Scientist: The target is a gamma-glutamylcyclotransferase AIG2-like domain-containing protein from Bacillales, and the site is a patch of strands and loops with a helix at its edge. The binder is an antibody Fv.

Target sequence: MIPVFVYGTLLEGESNHHVVASYTLSSRPGVVYGKLYDCGDYPAIVLAGYGDGDLVEGWWLIVTEEGLARMDALEEYYGPGMPNDYERIWVRDARREEREGWIYAWADSRGCPAISGRSWRKYRESRQTVAERAPADPS

Starting design: VH: QVQLVQSGAEVKKPGASVKVSCKAFGYTFTDDLIHWVRQAPGQGLEWVGWIYPDNGYTNYAQKFQGRVTMTRDTSISTAYMELSRLRSDDTAVYYCARDEIGKMELDIWGQGTMVTVSS VL: DIQMTQSPSSVSASVGDRVTIACRASESVTKLLNWYQQRPGKAPQLLIYAASKLQSGVPSRFSGSGSGTDFTLTINSLQPEDFATYYCQQDWSLPTTFGGGTKLEIK

A model of the two together, with the target as the first chain:
Amino acid sequence: MIPVFVYGTLLEGESNHHVVASYTLSSRPGVVYGKLYDCGDYPAIVLAGYGDGDLVEGWWLIVTEEGLARMDALEEYYGPGMPNDYERIWVRDARREEREGWIYAWADSRGCPAISGRSWRKYRESRQTVAERAPADPS
Amino acid sequence: QVQLVQSGAEVKKPGASVKVSCKAFGYTFTDDLIHWVRQAPGQGLEWVGWIYPDNGYTNYAQKFQGRVTMTRDTSISTAYMELSRLRSDDTAVYYCARDEIGKMELDIWGQGTMVTVSS
Amino acid sequence: DIQMTQSPSSVSASVGDRVTIACRASESVTKLLNWYQQRPGKAPQLLIYAASKLQSGVPSRFSGSGSGTDFTLTINSLQPEDFATYYCQQDWSLPTTFGGGTKLEIK
């Protein structure tokens, strides 16, 4: 049973949840210290030190080893020191330090714009709502 | 002061539904989870599920899936639990309890609502 | 689901006694184990979290220990207000589950 914190497309109701759905034994909400960046169709977190920086909302999944392997493949994590896209890092919950596990994170923003909230889902939904309200080409 | 105040006792017949309310005071209602836990007379504690008031997402114990619905009204800081197709073994005190998101510890409990199911 | 087994189901003791209550998980919950006290006619109250950390306002005569699958709650020098039912709860995975309770009665 392997704890993994997810905050983006792997969340229930998001585009990649299906990757781990069959391998997820349980899930619950949580928070970690970090900053979210808007990478278009997906987010990335840059982690912050304890008590330093913003909180990021997400979910602790308990997954099987097969689930973790599928998440690694999705995030393009090949192991320590490998040419990874996301790094898999051990992190503790910001409010309950005894809750700990893996997260997929970037070392820096890679030039992506920062998200000014705690939640990718809320940010994405807010972005969709604005786009849906945009008028057709007015006269 | 932080507190949760629940609706009054209910008496129902088998097959009916019951809706229990839980009003939050003294903290930001949308910041934290509300759990529902029940206790049959003389018995232990049984987790029913939780709701996250910020977005309305829920998680139910498998035993209650299909019979329980948890909702909230953020304008009046109130959570609700509705249990349908009641049976005599649903007779219990139903508690709401706060869980500060990320902690998974039930630090503030409502006073409980007795639901009695009898023919 | 993770099953939590408490023992004993009840215990009789006198004021001033030391009492130990056990809780066993069907699989490891690490240290993510809480203890609650429920006095007759009252809602439960959080007593101990993370296996061994006392909630604010809890007297130091209460202590918790354990990790993995085996946990204990110890009450040193029982007081009259300690006669209650005690529940453990794992918060490692959902569904969160409670032990069956241990009723502590005055001898």
């Amino acid at each position: 049973m392997i704890p993994v914190f997810v905050y983006g497309t792997l969340l229930e109701g998001e585009s990649n949840h299906h990757v781990v759905a069959s391998y997820t034994l349980s899930s619950r909400p949580g928070v970690v210290y970090g900053k979210l960046y808007d990478c278009g169709d997906y987010p990335a977190i840059v982690l912050a030190g304890y008590g330093d920086g913003d909180l990021v909302e997400g979910w602790w999944l308990i997954v099987t080893e097969e689930g973790l392997a599928r998440m690694d493949a999705l995030e393009e994590y090949y192991g320590p020191g490998m040419p990874n896209d996301y790094e898999r890092i051990w992190v503790r919950d910001a409010r309950r330090e005894e809750r700990e596990g893996w997260i997929y994170a970037w070392a820096d923003s890679r030039g992506c714009p920062a998200i000014s909230g705690r939640s990718w889902r809320k940010y994405r939904e807010s972005r969709q709502t604005v786009a849906e309200r945009a008028p057709a080409d007015p006269s | 002061q932080v507190q949760l105040v629940q609706s009054g006792a209910e008496v129902k017949k088998p097959g009916a539904s019951v809706k229990v309310s839980c009003k939050a005071f003294g903290y930001t209602f949308t910041d934290d989870l509300i759990h529902w836990v029940r206790q049959a007379p003389g018995q232990g504690l049984e987790w029913v599920g939780w709701i996250y008031p910020d977005n309305g997402y829920t998680n139910y114990a498998q035993k209650f899936q299909g019979r329980v619905t948890m909702t909230r009204d953020t304008s009046i800081s109130t959570a609700y639990m509705e249990l349908s197709r009641l049976r005599s073994d649903d007779t219990a005190v139903y508690y709401c309890a706060r869980d500060e998101i990320g902690k998974m510890e039930l630090d503030i409990w409502g006073q409980g609502t007795m639901v009695t199911v009898s023919s | 689901d993770i099953q939590m087994t408490q023992s004993p189901s009840s215990v009789s003791a006198s004021v001033g006694d030391r009492v130990t209550i056990a809780c066993r998980a069907s699989e490891s919950v690490t240290k993510l184990l809480n203890w609650y006290q429920q006095r007759p006619g009252k809602a439960p109250q959080l007593l101990i979290y993370a296996a061994s950390k006392l909630q604010s306002g809890v007297p130091s005569r209460f202590s918790g220990s354990g990790s993995g699958t085996d946990f204990t709650l110890t009450i040193n020098s029982l007081q009259p207000e300690d006669f209650a039912t005690y529940y453990c709860q794992q918060d490692w995975s959902l569904p969160t589950t409670f032990g069956g309770g241990t009723k502590l009665e005055i001898k």

Colleague: I mark binder residues HC for heavy chain or LC for light chain; unmarked residues are the target's. Numbering runs sequentially along each chain. Both the structures and the shifts in binding come from computation, with nothing measured.

Scientist: LC W92, in CDR-L3, rests against P3 and I62 and makes a backbone hydrogen bond to R99. Is LC W92M better, worse or a tie?

Colleague: Worse than the start, by prediction. The variant has no reliable modelled pose, so its contacts are unknown. Methionine probably cannot replace the broad ring on that hydrophobic patch. The start remains the running best.

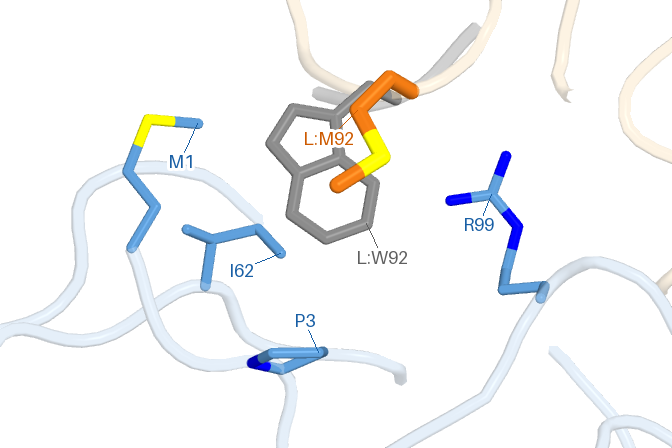
LC W92M, with the old side chain gray, the new one orange, and target M1, P3, I62 and R99 blue. Only one of the repeated predictions is pictured each time, with dashes for its possible hydrogen bonds; some don't hold up in repeat predictions, and the text doesn't count them.

Scientist: LC E27, in CDR-L1, just grazes M1. What is the effect of LC E27L on binding?

Colleague: Positive, as predicted, so it joins the running best. The leucine makes no consistent target contact at this step, though LC L32 gains packing against R96. A nonpolar side chain may suit the surroundings of M1 better than a charge, but the contacts don't settle that.

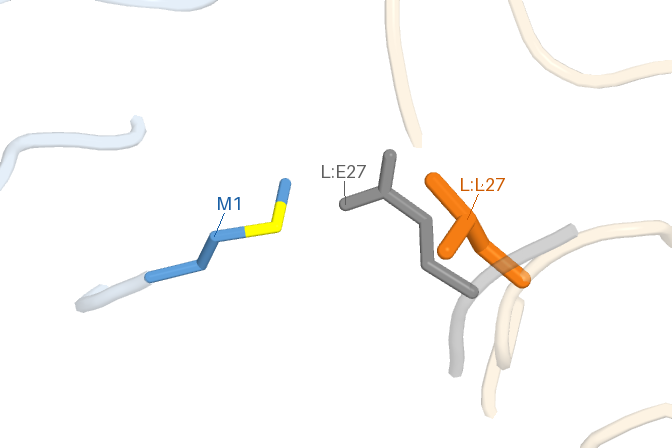
LC E27L, shown with target M1.

Scientist: HC I101, in CDR-H3, lies against P29 and has a backbone hydrogen bond to R95. If the running best acquires HC I101L, which way does binding move?

Colleague: Downward, in the model. Leucine meets V31 and E57 instead. LC W92 picks up M1, while HC D54 loses its packing with K122. The two side chains are the same size, so isoleucine's branching probably helps seat the loop. Isoleucine stays.

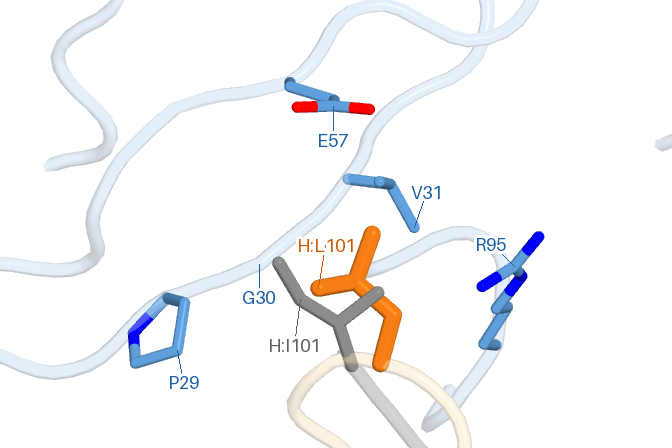
HC I101L, shown with target P29, G30, V31, E57 and R95.

Scientist: LC K31, in CDR-L1, lightly brushes E98. Does LC K31H improve affinity?

Colleague: No, predicted affinity drops, and lysine stays. Histidine brushes E98 just as lightly, so the contacts offer no explanation. One possibility is that a mostly neutral histidine gives up lysine's longer-range attraction to this acidic loop.

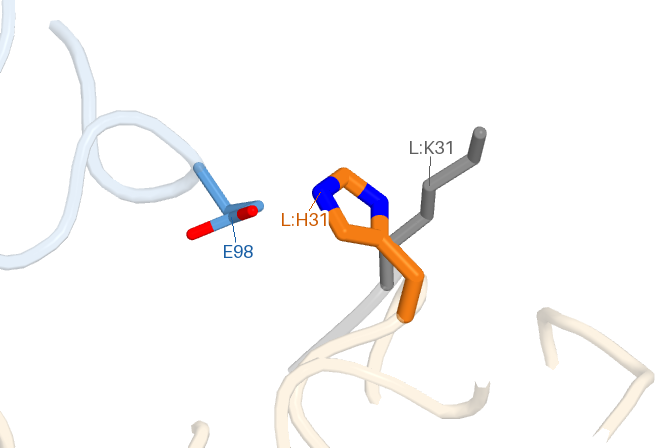
LC K31H, shown with target E98.

Scientist: LC D91, in CDR-L3, forms salt bridges with R96 and R99, plus a backbone hydrogen bond to R99. If we make LC D91S, do we lose affinity?

Colleague: Yes, predicted affinity falls sharply, and no dependable pose emerges. Serine cannot balance the arginines' charge, which likely explains the loss. The running best keeps aspartate.

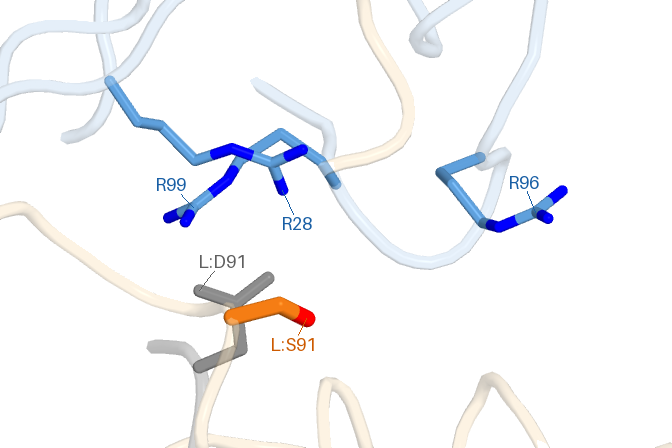
LC D91S, shown with target R28, R96 and R99.

Scientist: In the same loop, LC S93 has only glancing contact with S26 and I62. How would you tag LC S93Y: better, worse or tie?

Colleague: Far worse in the prediction, so it is dropped. Tyrosine does lie against M1 and I62, and HC D32 gains a salt bridge with R95. Those gains don't explain the result. Perhaps the rigid ring and its hydroxyl fit here only at a cost to the surrounding interface.

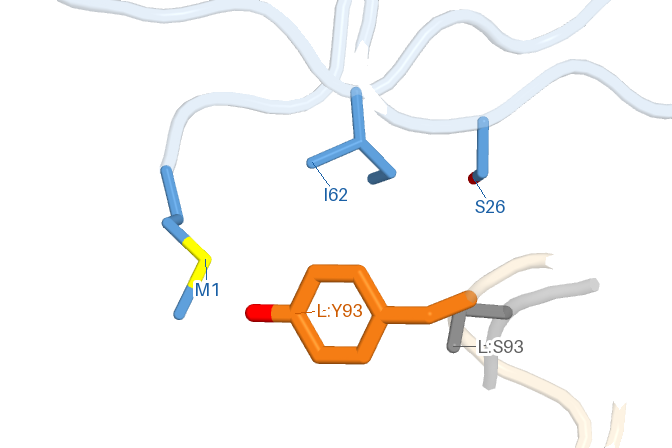
LC S93Y, shown with target M1, S26 and I62.

Scientist: HC G102, in CDR-H3, skims P29, G30, V31, D93 and R96. What effect does HC G102E have on binding?

Colleague: A negative one, as modelled. Glutamate packs against R95 and forms a salt bridge with it, HC Y52 gains W59, and HC M104 gains R96 and R99. But HC W50 leaves P29, HC Y52 loses its hydrogen bond to E57, and HC D54 loses packing with K122. Making room for a side chain may unsettle the wider interface. Glycine stays.

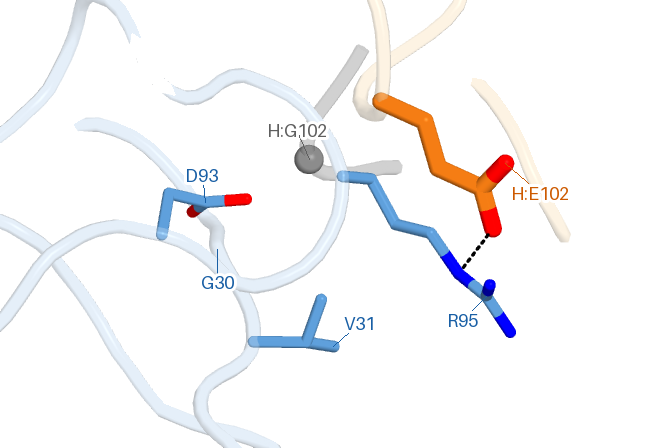
HC G102E, shown with target G30, V31, D93 and R95.

Scientist: Suppose that same lightly touching glycine takes an uncharged side chain, HC G102Q. Where does binding go?

Colleague: Down from the running best, the model suggests. Glutamine leans on V31. HC D54 moves clear of the like-charged E57, but HC W50 again loses P29 and HC Y52 its bond to E57. Since the acid and the amide both fare worse, size looks a likelier cause than charge.

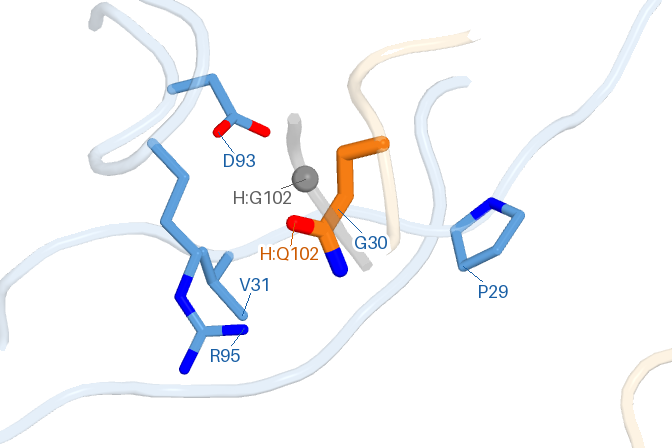
HC G102Q, shown with target P29, G30, V31, D93 and R95.

Scientist: LC A50, in CDR-L2, sits against E98. Can you tell me whether LC A50R improves affinity?

Colleague: No, computed affinity drops steeply, and the variant cannot be placed on the target with confidence. Arginine beside glutamate sounds attractive, but where alanine already reaches the target, there is probably no room for it. Alanine stays.

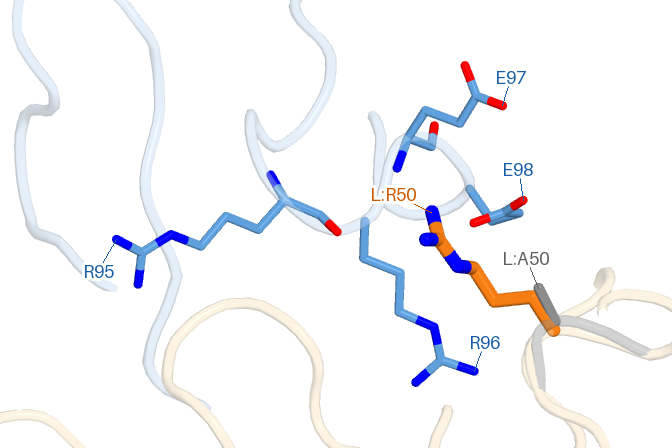
LC A50R laid onto the earlier design's pose, with target R95, R96, E97 and E98.

Scientist: LC T96, in CDR-L3, has no persistent contact with the target. Does LC T96V cost us affinity?

Colleague: No, we are predicted to gain it, and the change is carried forward. Valine has no persistent contact either. Elsewhere, HC Y57 meets W59, HC K103 meets R96 and HC M104 meets R99. HC W50 loses P29 and HC Y52 its bond to E57, while HC D54 escapes the repulsion from E57. The benefit seems indirect, perhaps through how the two chains' loops settle together.

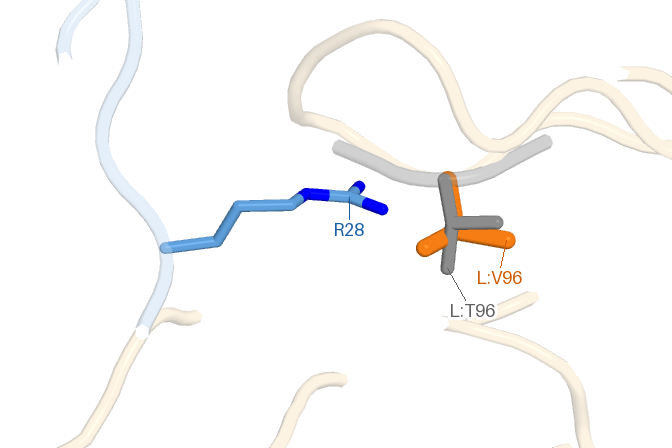
LC T96V, shown with target R28.

Scientist: In this running best, LC S93 makes a backbone hydrogen bond to R28. Is LC S93M better, worse or level?

Colleague: Better, by prediction, making it the new running best. In place of that bond, methionine nestles against M1, L25, S26 and I62, and HC W50 regains P29. A flexible nonpolar chain can probably follow this largely hydrophobic patch in a way tyrosine cannot, although those two changes enter slightly different designs.

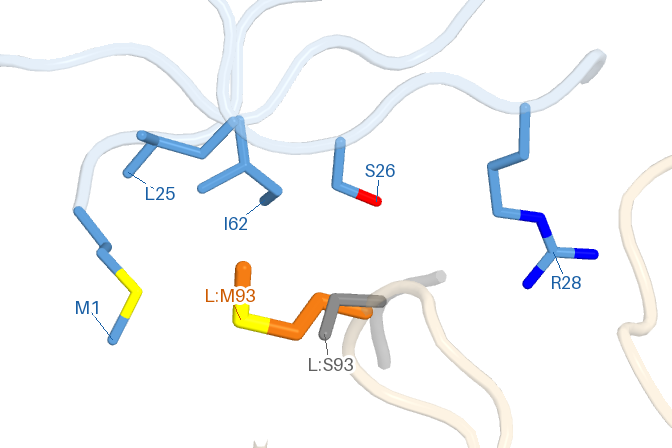
LC S93M, shown with target M1, L25, S26, R28 and I62.

Scientist: HC D54, in CDR-H2, forms a salt bridge with K122 on the helix. What does HC D54Y do for binding?

Colleague: Negative is the prediction. Tyrosine lies along K122, but the charge pairing is gone, and the packing apparently does not repay it. Aspartate stays.

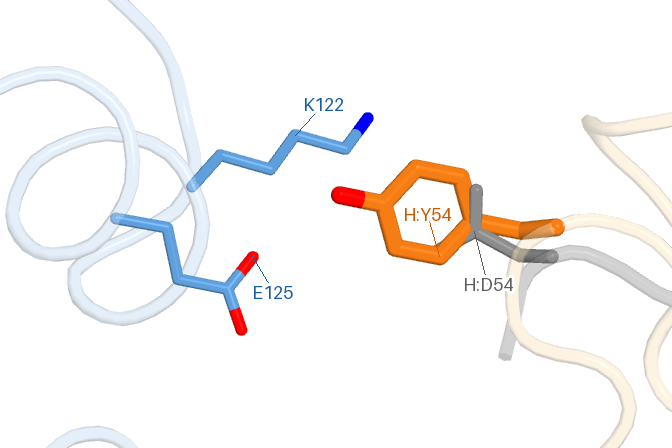
HC D54Y, shown with target K122 and E125.

Scientist: LC K53, in CDR-L2, makes salt bridges to both E97 and E98. With LC K53R, in which direction would binding move?

Colleague: Probably nowhere; it is predicted to stay about flat. Arginine keeps both bridges, while HC W50 loses its contact with P29. The positive charge seems to matter more than which residue supplies it. The running best keeps lysine.

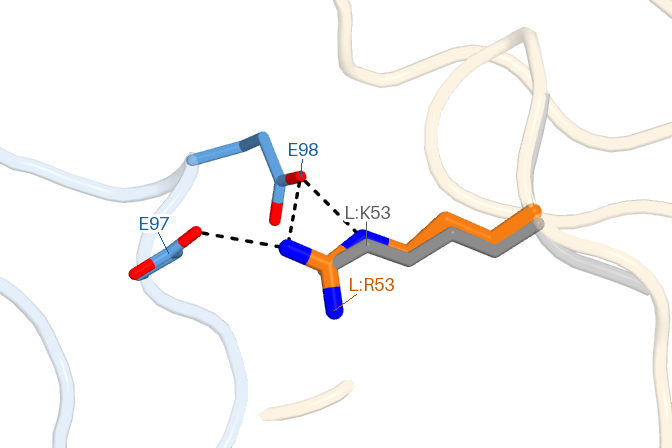
LC K53R, shown with target E97 and E98.

Scientist: HC G102 now grazes R28, P29, G30, D93, R96 and R99. If we make HC G102N, do we lose affinity?

Colleague: Yes, modelled affinity falls, so glycine stays. Asparagine presses against G30 and D93 and hydrogen-bonds to D93. HC I101 gains packing with R95 but loses its backbone bond there and its contact with G30, and LC D91 loses its salt bridge with R99. Even this shorter side chain appears to displace useful contacts.

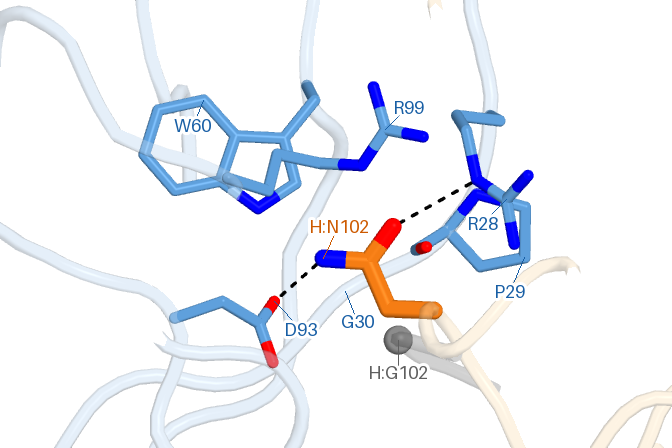
HC G102N, shown with target R28, P29, G30, W60, D93 and R99.

Scientist: Which design comes out best overall?

Colleague: The one carrying LC E27L, LC T96V and LC S93M. It is predicted to bind far better than the start, with a confidently modelled interface in which LC L27 and LC M93 both rest against M1.

Its sequence: VH: QVQLVQSGAEVKKPGASVKVSCKAFGYTFTDDLIHWVRQAPGQGLEWVGWIYPDNGYTNYAQKFQGRVTMTRDTSISTAYMELSRLRSDDTAVYYCARDEIGKMELDIWGQGTMVTVSS VL: DIQMTQSPSSVSASVGDRVTIACRASLSVTKLLNWYQQRPGKAPQLLIYAASKLQSGVPSRFSGSGSGTDFTLTINSLQPEDFATYYCQQDWMLPVTFGGGTKLEIK

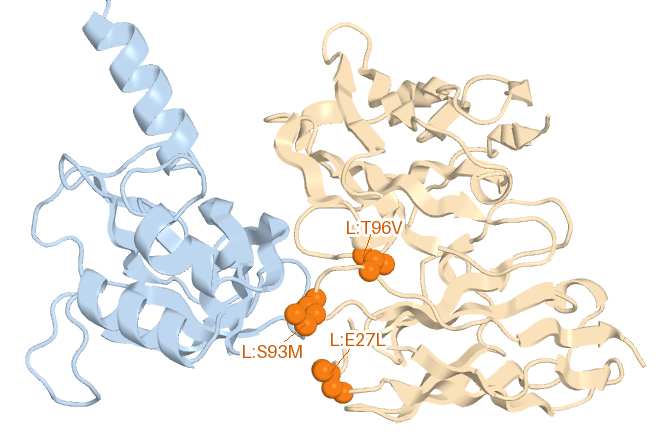
The whole final complex, with the target pale blue, the binder pale orange, and side chains that differ from the start as orange spheres.

Scientist: So what does this target want from a binder?

Colleague: The predictions favor matching its charges: aspartate at LC 91 among the arginines, lysine or arginine at LC 53 facing E97 and E98, lysine over histidine at LC 31, and aspartate at HC 54 for K122.

They also favor nonpolar cover for the patch around M1, P3, L25 and I62, from tryptophan at LC 92, methionine at LC 93 and leucine at LC 27. Isoleucine at HC 101 suits P29, and valine at LC 96 seems to help indirectly.

They argue against removing the paired charges, putting tyrosine at LC 93, or adding bulk at HC G102 or LC A50. Where the surfaces already lie close, a side chain can make an appealing contact of its own and still lower predicted binding.